# Side chain by side chain: a minibinder for a Hymenobacter protein

The target is the Secretion system C-terminal sorting domain-containing protein from Hymenobacter.

Target sequence: MTSFTATWTGKHPTLNWATASERNSAYFDVERSLDGGRTFKVVGQVTGAGTATTRTDYKYDDMTLTQATVGTVFYRLRQVDLDKKSATSVVRSVQVPAAAHTFQAGVFPNPYENTVTVQFNTLGAGPVSITVHDVLGQRLLQKTMTYNAAGEQELKLPQATSWPVGVYYLTIRQGNQQKVVKMSHR

Starting binder: SADEEFDRLVEELARQMQEQIRERRRRAGASRRELSLPPDPDDPEDAALFDQTLAQIQAIRVQ

Here is the predicted structure of the unmutated complex.
Amino acid sequence: MTSFTATWTGKHPTLNWATASERNSAYFDVERSLDGGRTFKVVGQVTGAGTATTRTDYKYDDMTLTQATVGTVFYRLRQVDLDKKSATSVVRSVQVPAAAHTFQAGVFPNPYENTVTVQFNTLGAGPVSITVHDVLGQRLLQKTMTYNAAGEQELKLPQATSWPVGVYYLTIRQGNQQKVVKMSHR
Amino acid sequence: SADEEFDRLVEELARQMQEQIRERRRRAGASRRELSLPPDPDDPEDAALFDQTLAQIQAIRVQ
């Protein structure tokens, strides 16, 4: 196997590989890991050339990823001969962008009487900003936090306890994603 | 900046919501005192405008 690459096309992973020659090559299993390379499972199969004395180029598009898959995905090839003997390739990785996941946020309790907590999911590493406006459009709070991974997060807003009874708009942003939540003090 | 533009748009949408509330109250015969009251989350018509404004803020796109 003279080359093996895995890349993100903007919609799905694509694998490209080549052989200088093949002997009794039946097929390649495309194996994928979603657990950091610890376990692999077959997600596709590509017919081999049988016996070839010159270069053969191959391509596989992985259309089987779900929208819940975010982060690093690992691939390897298992070349299987007609006699069932097999060998694996090196492992390649593809970064699946967080943009396939919806950015979600909420506050609880809502309405709140004393304390309020913001719940949100980070889409990856990087800064997150929270801004609160009142119904006059005045900014009451602007806060930036930095996270090192995607995941569920909570943030208490102790400043909100002192704001008058009323309605507020909480905006949370990460990258080009945002979510606005109506927050009521009672 | 993008944050300053976002804040300006939120302020404008909030002003528009308050103008809609005041105009509705005026057409319903509200007194001068009633026109000056803040939006009321227990009033179903005011609550609907809060939700409309929420949707408008959610739709803001800045770079």

Every structure and every change in binding described here is predicted by computer, and none is measured.

## The end of helix 3 and the face of helix 1

The first variant combines Ala28Arg, Gln58Asn and Ile60Leu. In the starting binder, Ala28 has no stable contact with the target. Gln58 hydrogen-bonds to the backbone of target Gln178 and Val180, and Ile60 makes a backbone hydrogen bond to that same glutamine.

Carrying these edits, the binder probably binds about as well as the start, which remains the current lead. The shorter Asn58 still reaches target Val180 but loses the side-chain bond to Gln178. Leu60 keeps its backbone bond, which presumably depends little on the side chain.

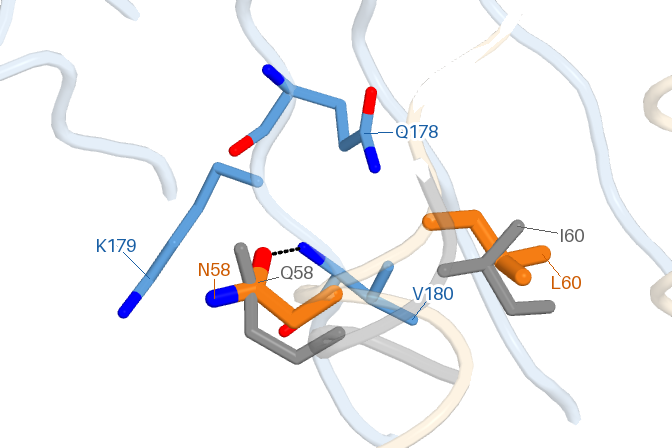
Gln58Asn and Ile60Leu, with old side chains in gray, new ones in orange, and target Gln178, Lys179 and Val180 in blue. These views use one predicted model apiece and draw its polar contacts as dashes; some don't hold up in repeat predictions, and the text doesn't count them.

Asp3Gln changes a residue near the start of helix 1 that only grazes target Arg173. In the prediction, this edit renders the binder far stickier toward the target. Gln3 forms a hydrogen bond to that arginine. Aspartate might seem the natural partner for a positive charge, but glutamine is longer, and reach appears to matter more here. This variant becomes the current lead.

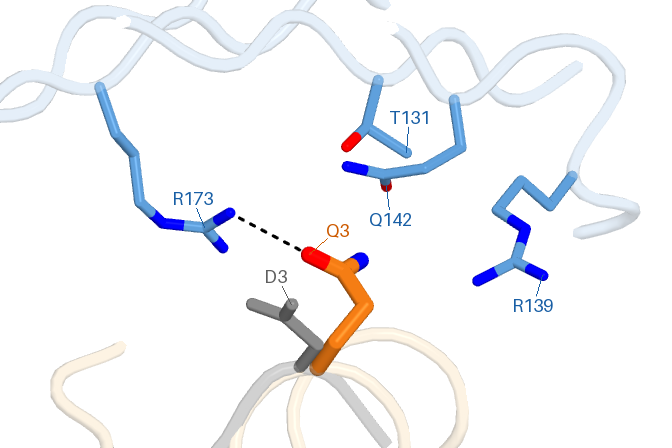
Asp3Gln beside target Thr131, Arg139, Gln142 and Arg173.

Further along helix 1, Ala14Gly removes a methyl group that rests against target Leu136. The bottom line is that predicted binding is essentially unaffected, and the edit is not kept. Gly14 only skims the target loop from Val135 to Gly137, while binder Pro39 shifts from target Val135 to Leu136, perhaps making up the difference.

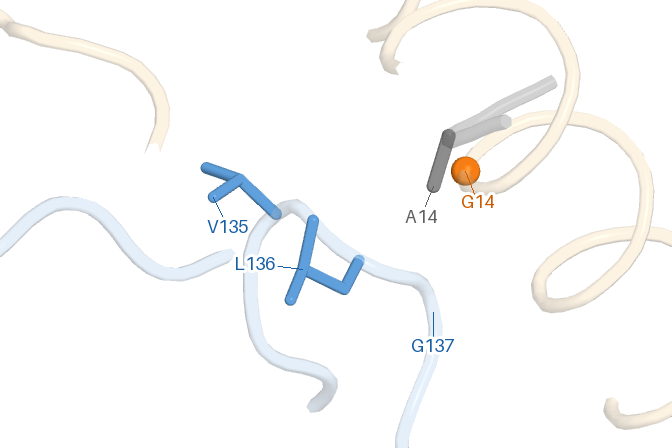
Ala14Gly next to target Val135, Leu136 and Gly137.

The next variant carries Thr53Tyr, Gln58Glu and Arg61Asn. On helix 3, Thr53 lies against target Tyr169 and Gln58 bonds to the target's backbone, while Arg61, in the binder's tail, brushes target Gln178.

Per the model, binding moves sharply downward from the current lead. Tyr53 still meets target Tyr169, but Glu58 loses the side-chain bond to target Gln178, and Asn61 has no lasting contact. Unlike glutamine, a charged glutamate cannot donate a hydrogen bond to a backbone carbonyl. That may contribute, though the three edits cannot be separated.

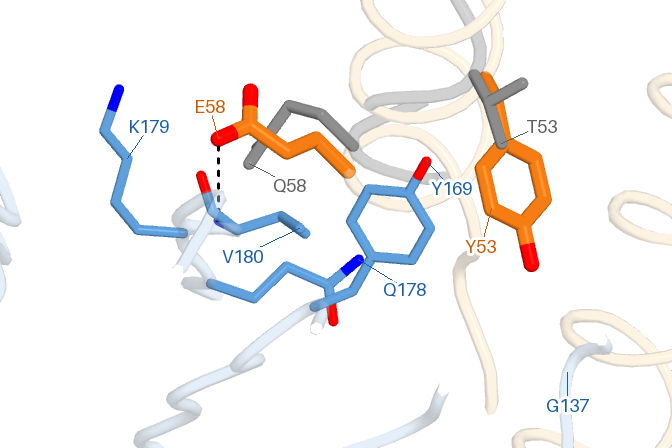
Gln58Glu and Thr53Tyr with target Tyr169, Gln178, Lys179 and Val180.

Val10Gln, Gln18Tyr and Ile57Leu alter both contacting helices. Binder Val10 sits against target His133, Gln18 against target Leu136, and Ile57 against target Tyr169 and Val180. With these edits, the design is probably a far weaker binder than the current lead. The model cannot place it reliably on the target, so there are no new contacts to interpret. A longer, polar residue may fit poorly in Val10's place, but either of the other edits could be responsible.

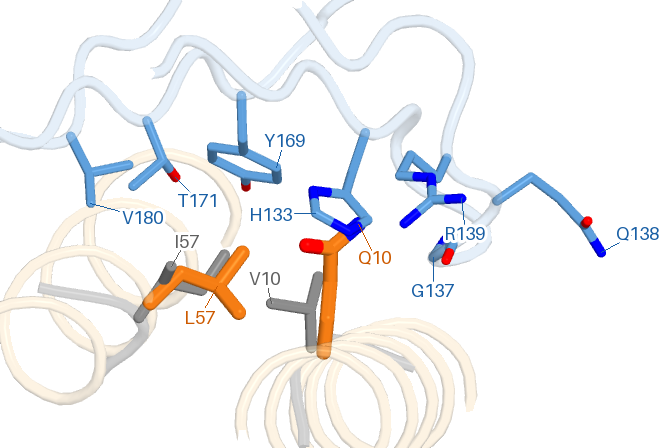
Ile57Leu and Val10Gln, overlaid on the earlier design's pose, near target His133, Arg139, Tyr169 and Val180.

## Hydrophobic side chains on the target's strands

Leu54Ala trims a helix 3 side chain that spans target Tyr169, Val180, Val181 and Lys182. As modelled, it leaves the binder about as sticky as before. Ala54 retains only the contact with target Tyr169, while binder Gln58 picks up target Lys179. Despite its many neighbors, the leucine apparently adds little, and the current lead stays as it is.

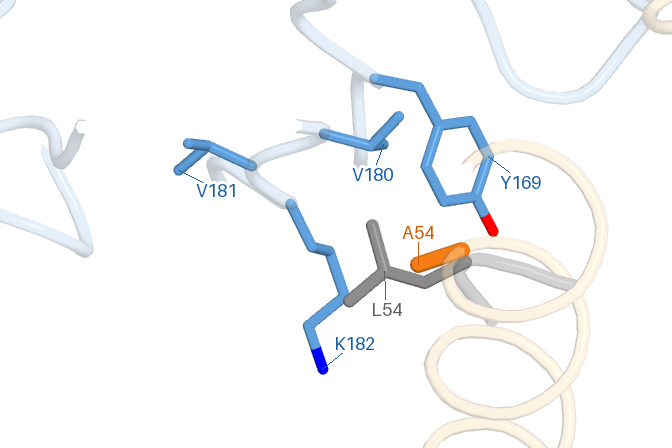
Leu54Ala facing target Tyr169, Val180, Val181 and Lys182.

One helical turn earlier, Phe50Tyr adds a hydroxyl to a residue that covers target Val135 and Val167 and shares a backbone hydrogen bond with target Tyr169. The upshot is poorer predicted binding. Tyr50 preserves all those contacts, so they do not explain the loss. One possibility is that a hydroxyl is costly to bury beside the greasy valines.

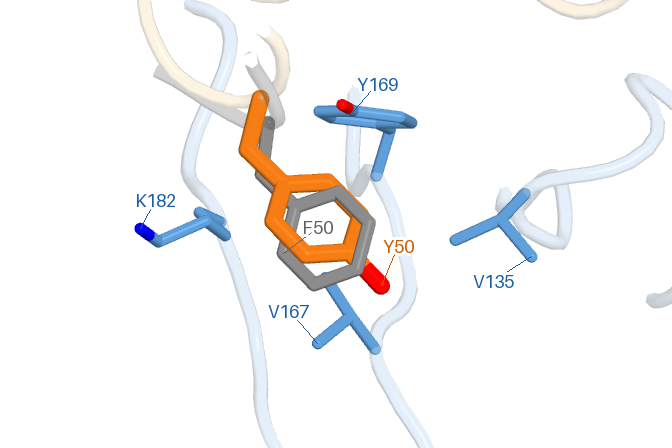
Phe50Tyr among target Val135, Val167, Tyr169 and Lys182.

Phe6Tyr makes the same swap on helix 1, where the ring lies over target His133, Thr171 and Arg173. According to the model, binding falls relative to the current lead. Tyr6 keeps these neighbors and even adds a hydrogen bond to target Thr171. The new bond may not repay the cost of stripping water from the hydroxyl. Both phenylalanines stay.

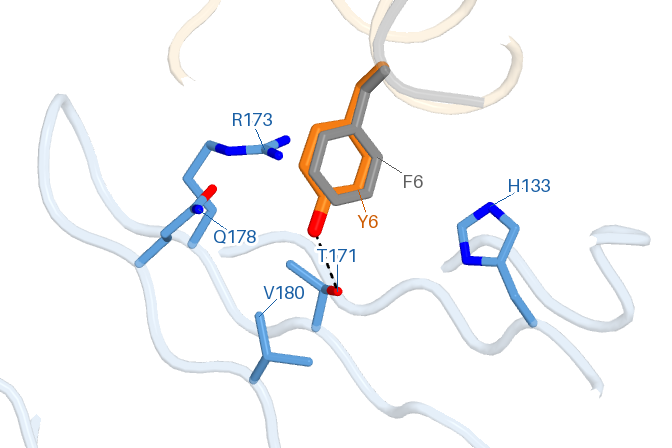
Phe6Tyr with target His133, Thr171 and Arg173.

## Around target His133 and Val180

Asp7Leu replaces a helix 1 residue that hydrogen-bonds to target His133 and forms a salt bridge with target Arg139. Carrying this edit, the binder is probably much weaker than the current lead.

Leu7 touches target Thr131 and Arg139 but can make neither polar interaction. Nearby, binder Gln3 loses its hydrogen bond to target Arg173, and binder Phe6 slips off target His133. Binder Glu4 takes over the salt bridge without rescuing the prediction, which suggests that Asp7 also helps position this end of the helix.

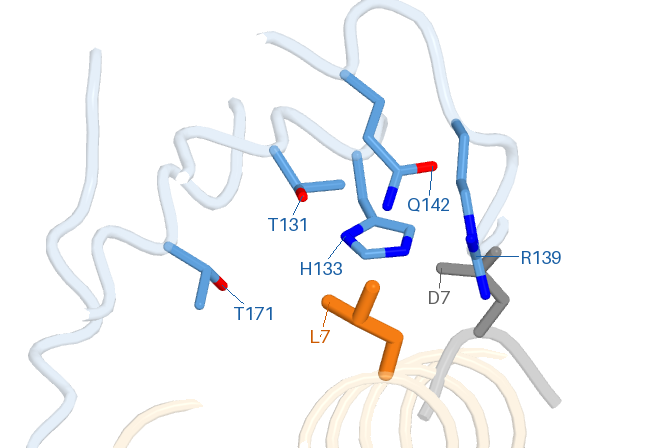
Asp7Leu beside target Thr131, His133 and Arg139.

Val10Asn, Gln58Trp and Ile60Leu come together. Val10 normally leans on target His133, while Gln58 and Ile60 bond to the target strand that carries Gln178. In the calculation, the trio makes the binder far less sticky, and no dependable bound arrangement emerges. Since Ile60Leu was tolerated in the first variant, suspicion falls on the polar Asn10 or the bulky Trp58.

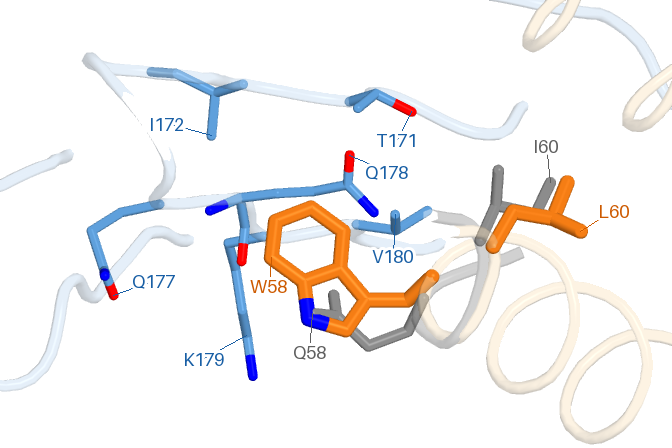
Gln58Trp and Ile60Leu, superimposed on the earlier design's pose, along target Gln177, Gln178, Lys179 and Val180.

Gln3Asn, Asp7His and Val10Asp rewrite a stripe of helix 1 that engages target Arg173, Arg139 and His133. The net result is much poorer predicted binding, with the binder's position left uncertain. Each edit has a plausible cost: Asn3 shortens the reach, His7 gives up the negative charge, and Asp10 puts a charge at a nonpolar contact.

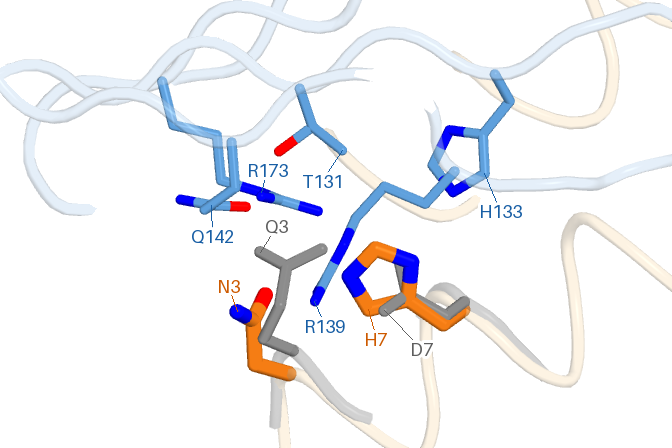
Asp7His and Gln3Asn, laid over the earlier design's pose, with target His133, Arg139, Gln142 and Arg173.

On helix 3, Thr53Ile, Ile57Asn and Gln58Phe change residues that together cover target Tyr169 and Val180 and bond to target Gln178. Per the model, binding drops steeply from the current lead, and the complex has no well-defined geometry. Asn57 removes hydrophobic surface and Phe58 has no side-chain amide for the target's backbone, so either might contribute.

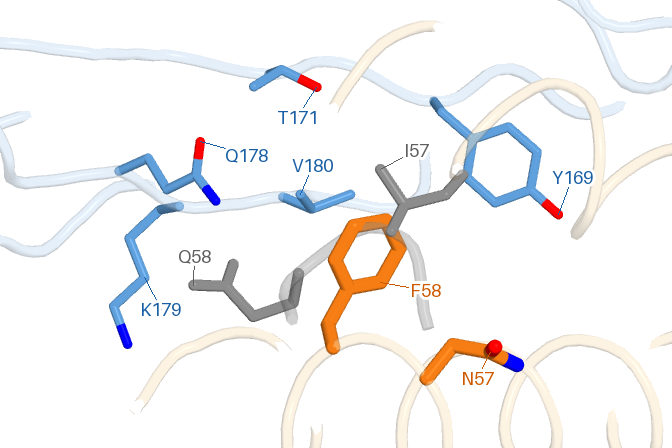
Gln58Phe and Ile57Asn near target Tyr169, Thr171, Gln178 and Val180.

Val10Leu, Ile57Val and Gln58Leu respectively enlarge the residue on target His133, shrink the one on target Tyr169 and Val180, and remove the amide that bonds to the target's backbone. So edited, the design probably binds far more weakly than the current lead. Again the model finds no trustworthy placement. All three new residues are hydrophobic, so greasiness alone seems unable to stand in for shape or hydrogen bonding.

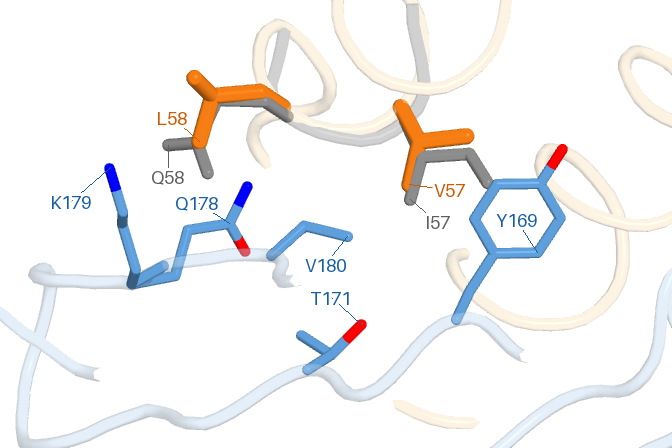
Gln58Leu and Ile57Val with target Tyr169, Gln178, Lys179 and Val180.

## Around target Val167 and the neighboring strand

Another variant joins Glu11Lys, Ala47Met and Leu54Lys. Binder Glu11 lies at the fringe of target Leu136 and Gly137, Ala47 just reaches target Lys182, and Leu54 rests on target Tyr169 and the stretch from Val180 to Lys182. In the prediction, these edits render the binder stickier, and all three pass into the current lead.

Met47 now contacts target Val167, and binder Phe50 settles against target Tyr168 and Tyr169. Lys54 keeps the leucine's partners, probably through its long hydrocarbon stem, while Lys11 remains peripheral. The added packing may outweigh the loss of a salt bridge between binder Asp51 and target Lys182, but no single edit can take the credit.

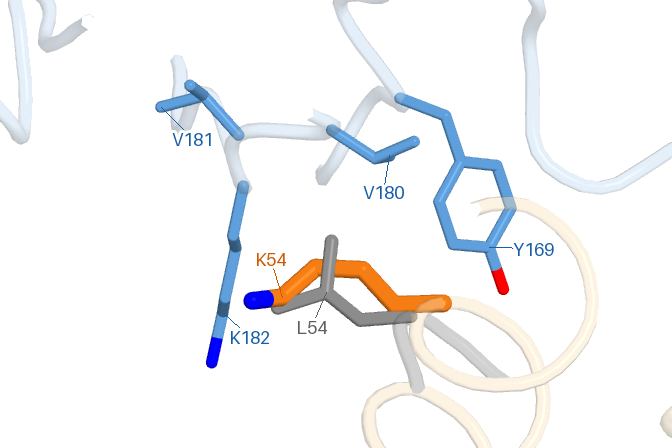
Leu54Lys against target Tyr169, Val180, Val181 and Lys182.

Val10His, Gln58Tyr and Ile60Asn revisit the valine on target His133 and the pair bonded to target Gln178. The bottom line is far poorer computed binding. No reliable structure shows why, though rings at binder positions 10 and 58 may be too bulky for the available space.

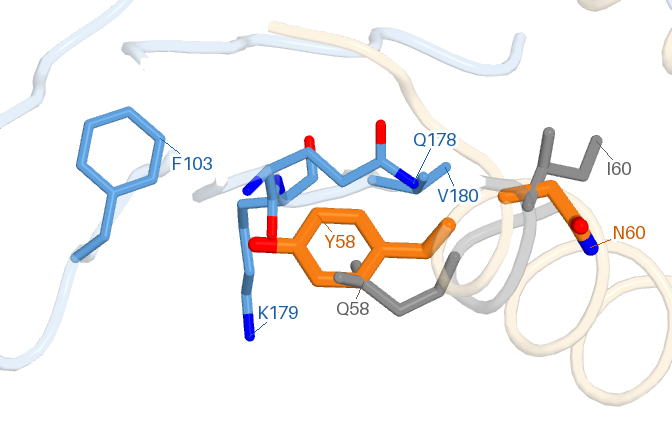
Gln58Tyr and Ile60Asn, overlaid on the earlier design's pose, beside target Phe103, Gln178, Lys179 and Val180.

Asp7Leu returns alongside Pro39Phe and Lys54Leu. In the current lead, Asp7 holds target His133 and Arg139, the loop residue Pro39 touches target Val135, and Lys54 lies across target Tyr169 and Val180 through Lys182.

By the model's estimate, binding moves downward. Leu7 again forfeits its polar bonds, Phe39 reaches both target Val135 and Val167, and Leu54 keeps most of the lysine's contacts. Asp7Leu is the likeliest cause, given its effect alone. The other changes may soften the loss, but this variant cannot establish that.

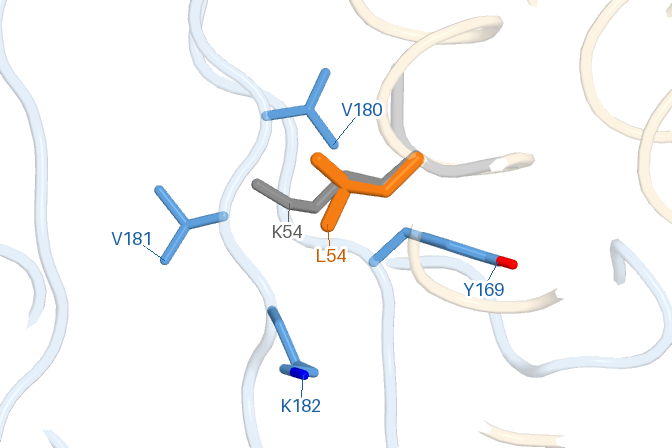
Lys54Leu next to target Tyr169, Val180, Val181 and Lys182.

## Along the target's Val135 to Gln138 loop

Lys11Val shortens a helix 1 residue that makes only glancing contact with target Leu136, Gly137 and Gln138. Carrying it, the binder is probably little different from the current lead, which keeps Lys11. Val11 does nestle against target Gly137, but neither that contact nor the lysine's charge appears to matter much.

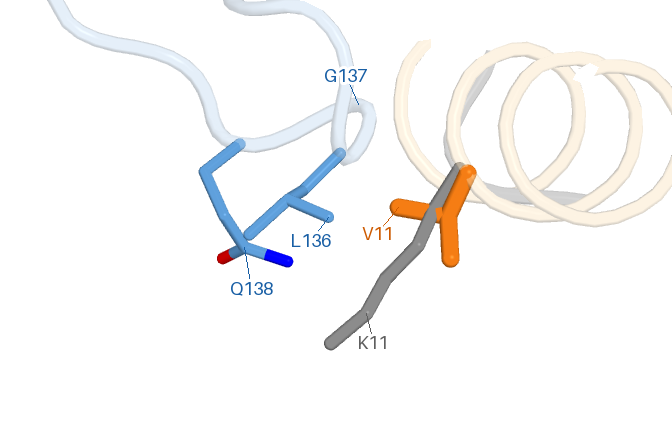
Lys11Val beside target Leu136, Gly137 and Gln138.

Phe6Tyr, Pro38Leu and Thr53Val affect separate parts of the binder. Phe6 covers target His133, Thr171 and Arg173, Pro38 lightly brushes target Val135, and Thr53 meets target Tyr169. As modelled, the combination leaves the binder far less sticky.

It also sits differently on the target. Leu38 presses on target Val135 and Val167, while Tyr6 and Val53 leave their partners and merely graze target Gln138 and Leu136, respectively. Phe6Tyr alone did not move the binder this way, so the other edits probably play a part.

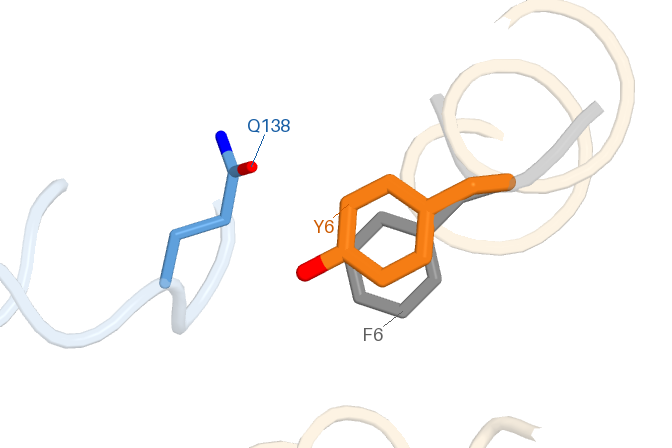
Phe6Tyr near target Gln138, with the old binder superimposed on the new pose.

## What this target wants from a binder

The best design carries Asp3Gln, Glu11Lys, Ala47Met and Leu54Lys. It is predicted to bind far better than the start, and its interface is modelled with confidence.

Best design: SAQEEFDRLVKELARQMQEQIRERRRRAGASRRELSLPPDPDDPEDMALFDQTKAQIQAIRVQ

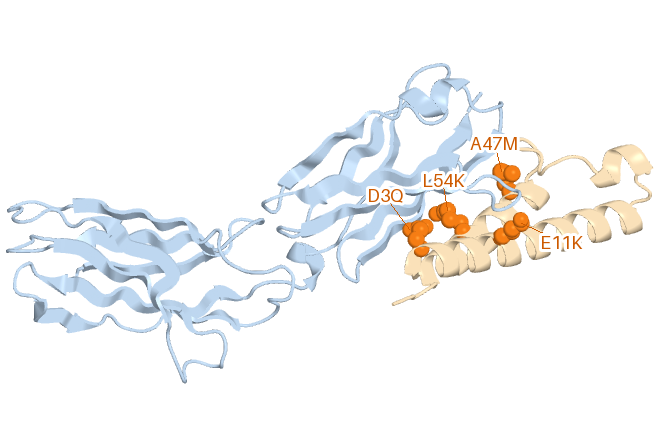
The whole final complex, with the target in pale blue, the binder in pale orange and side chains that differ from the start as orange spheres.

On binder helix 1, the predictions favor well-placed polar groups around a nonpolar ring. Single edits support glutamine at position 3 to reach target Arg173, aspartate at 7 for target His133 and Arg139, and phenylalanine at 6 between them.

On helix 3, they favor Phe50 over target Val135 and Val167. An amide at binder position 58 appears to suit the target's backbone at Gln178 and Val180, and binder Val10, Thr53 and Ile57 look worth keeping, although these were only changed alongside other edits. Met47, on target Val167, is favored as part of a group with Lys11 and Lys54. Binder positions 11, 14 and 54 each tolerate a smaller side chain.

The predictions argue against adding a hydroxyl to Phe6 or Phe50, trading Asp7 for a hydrophobic residue, or judging an edit by its new contacts alone. Here an extra hydrogen bond can accompany weaker predicted binding, while a well-surrounded leucine can go with little effect.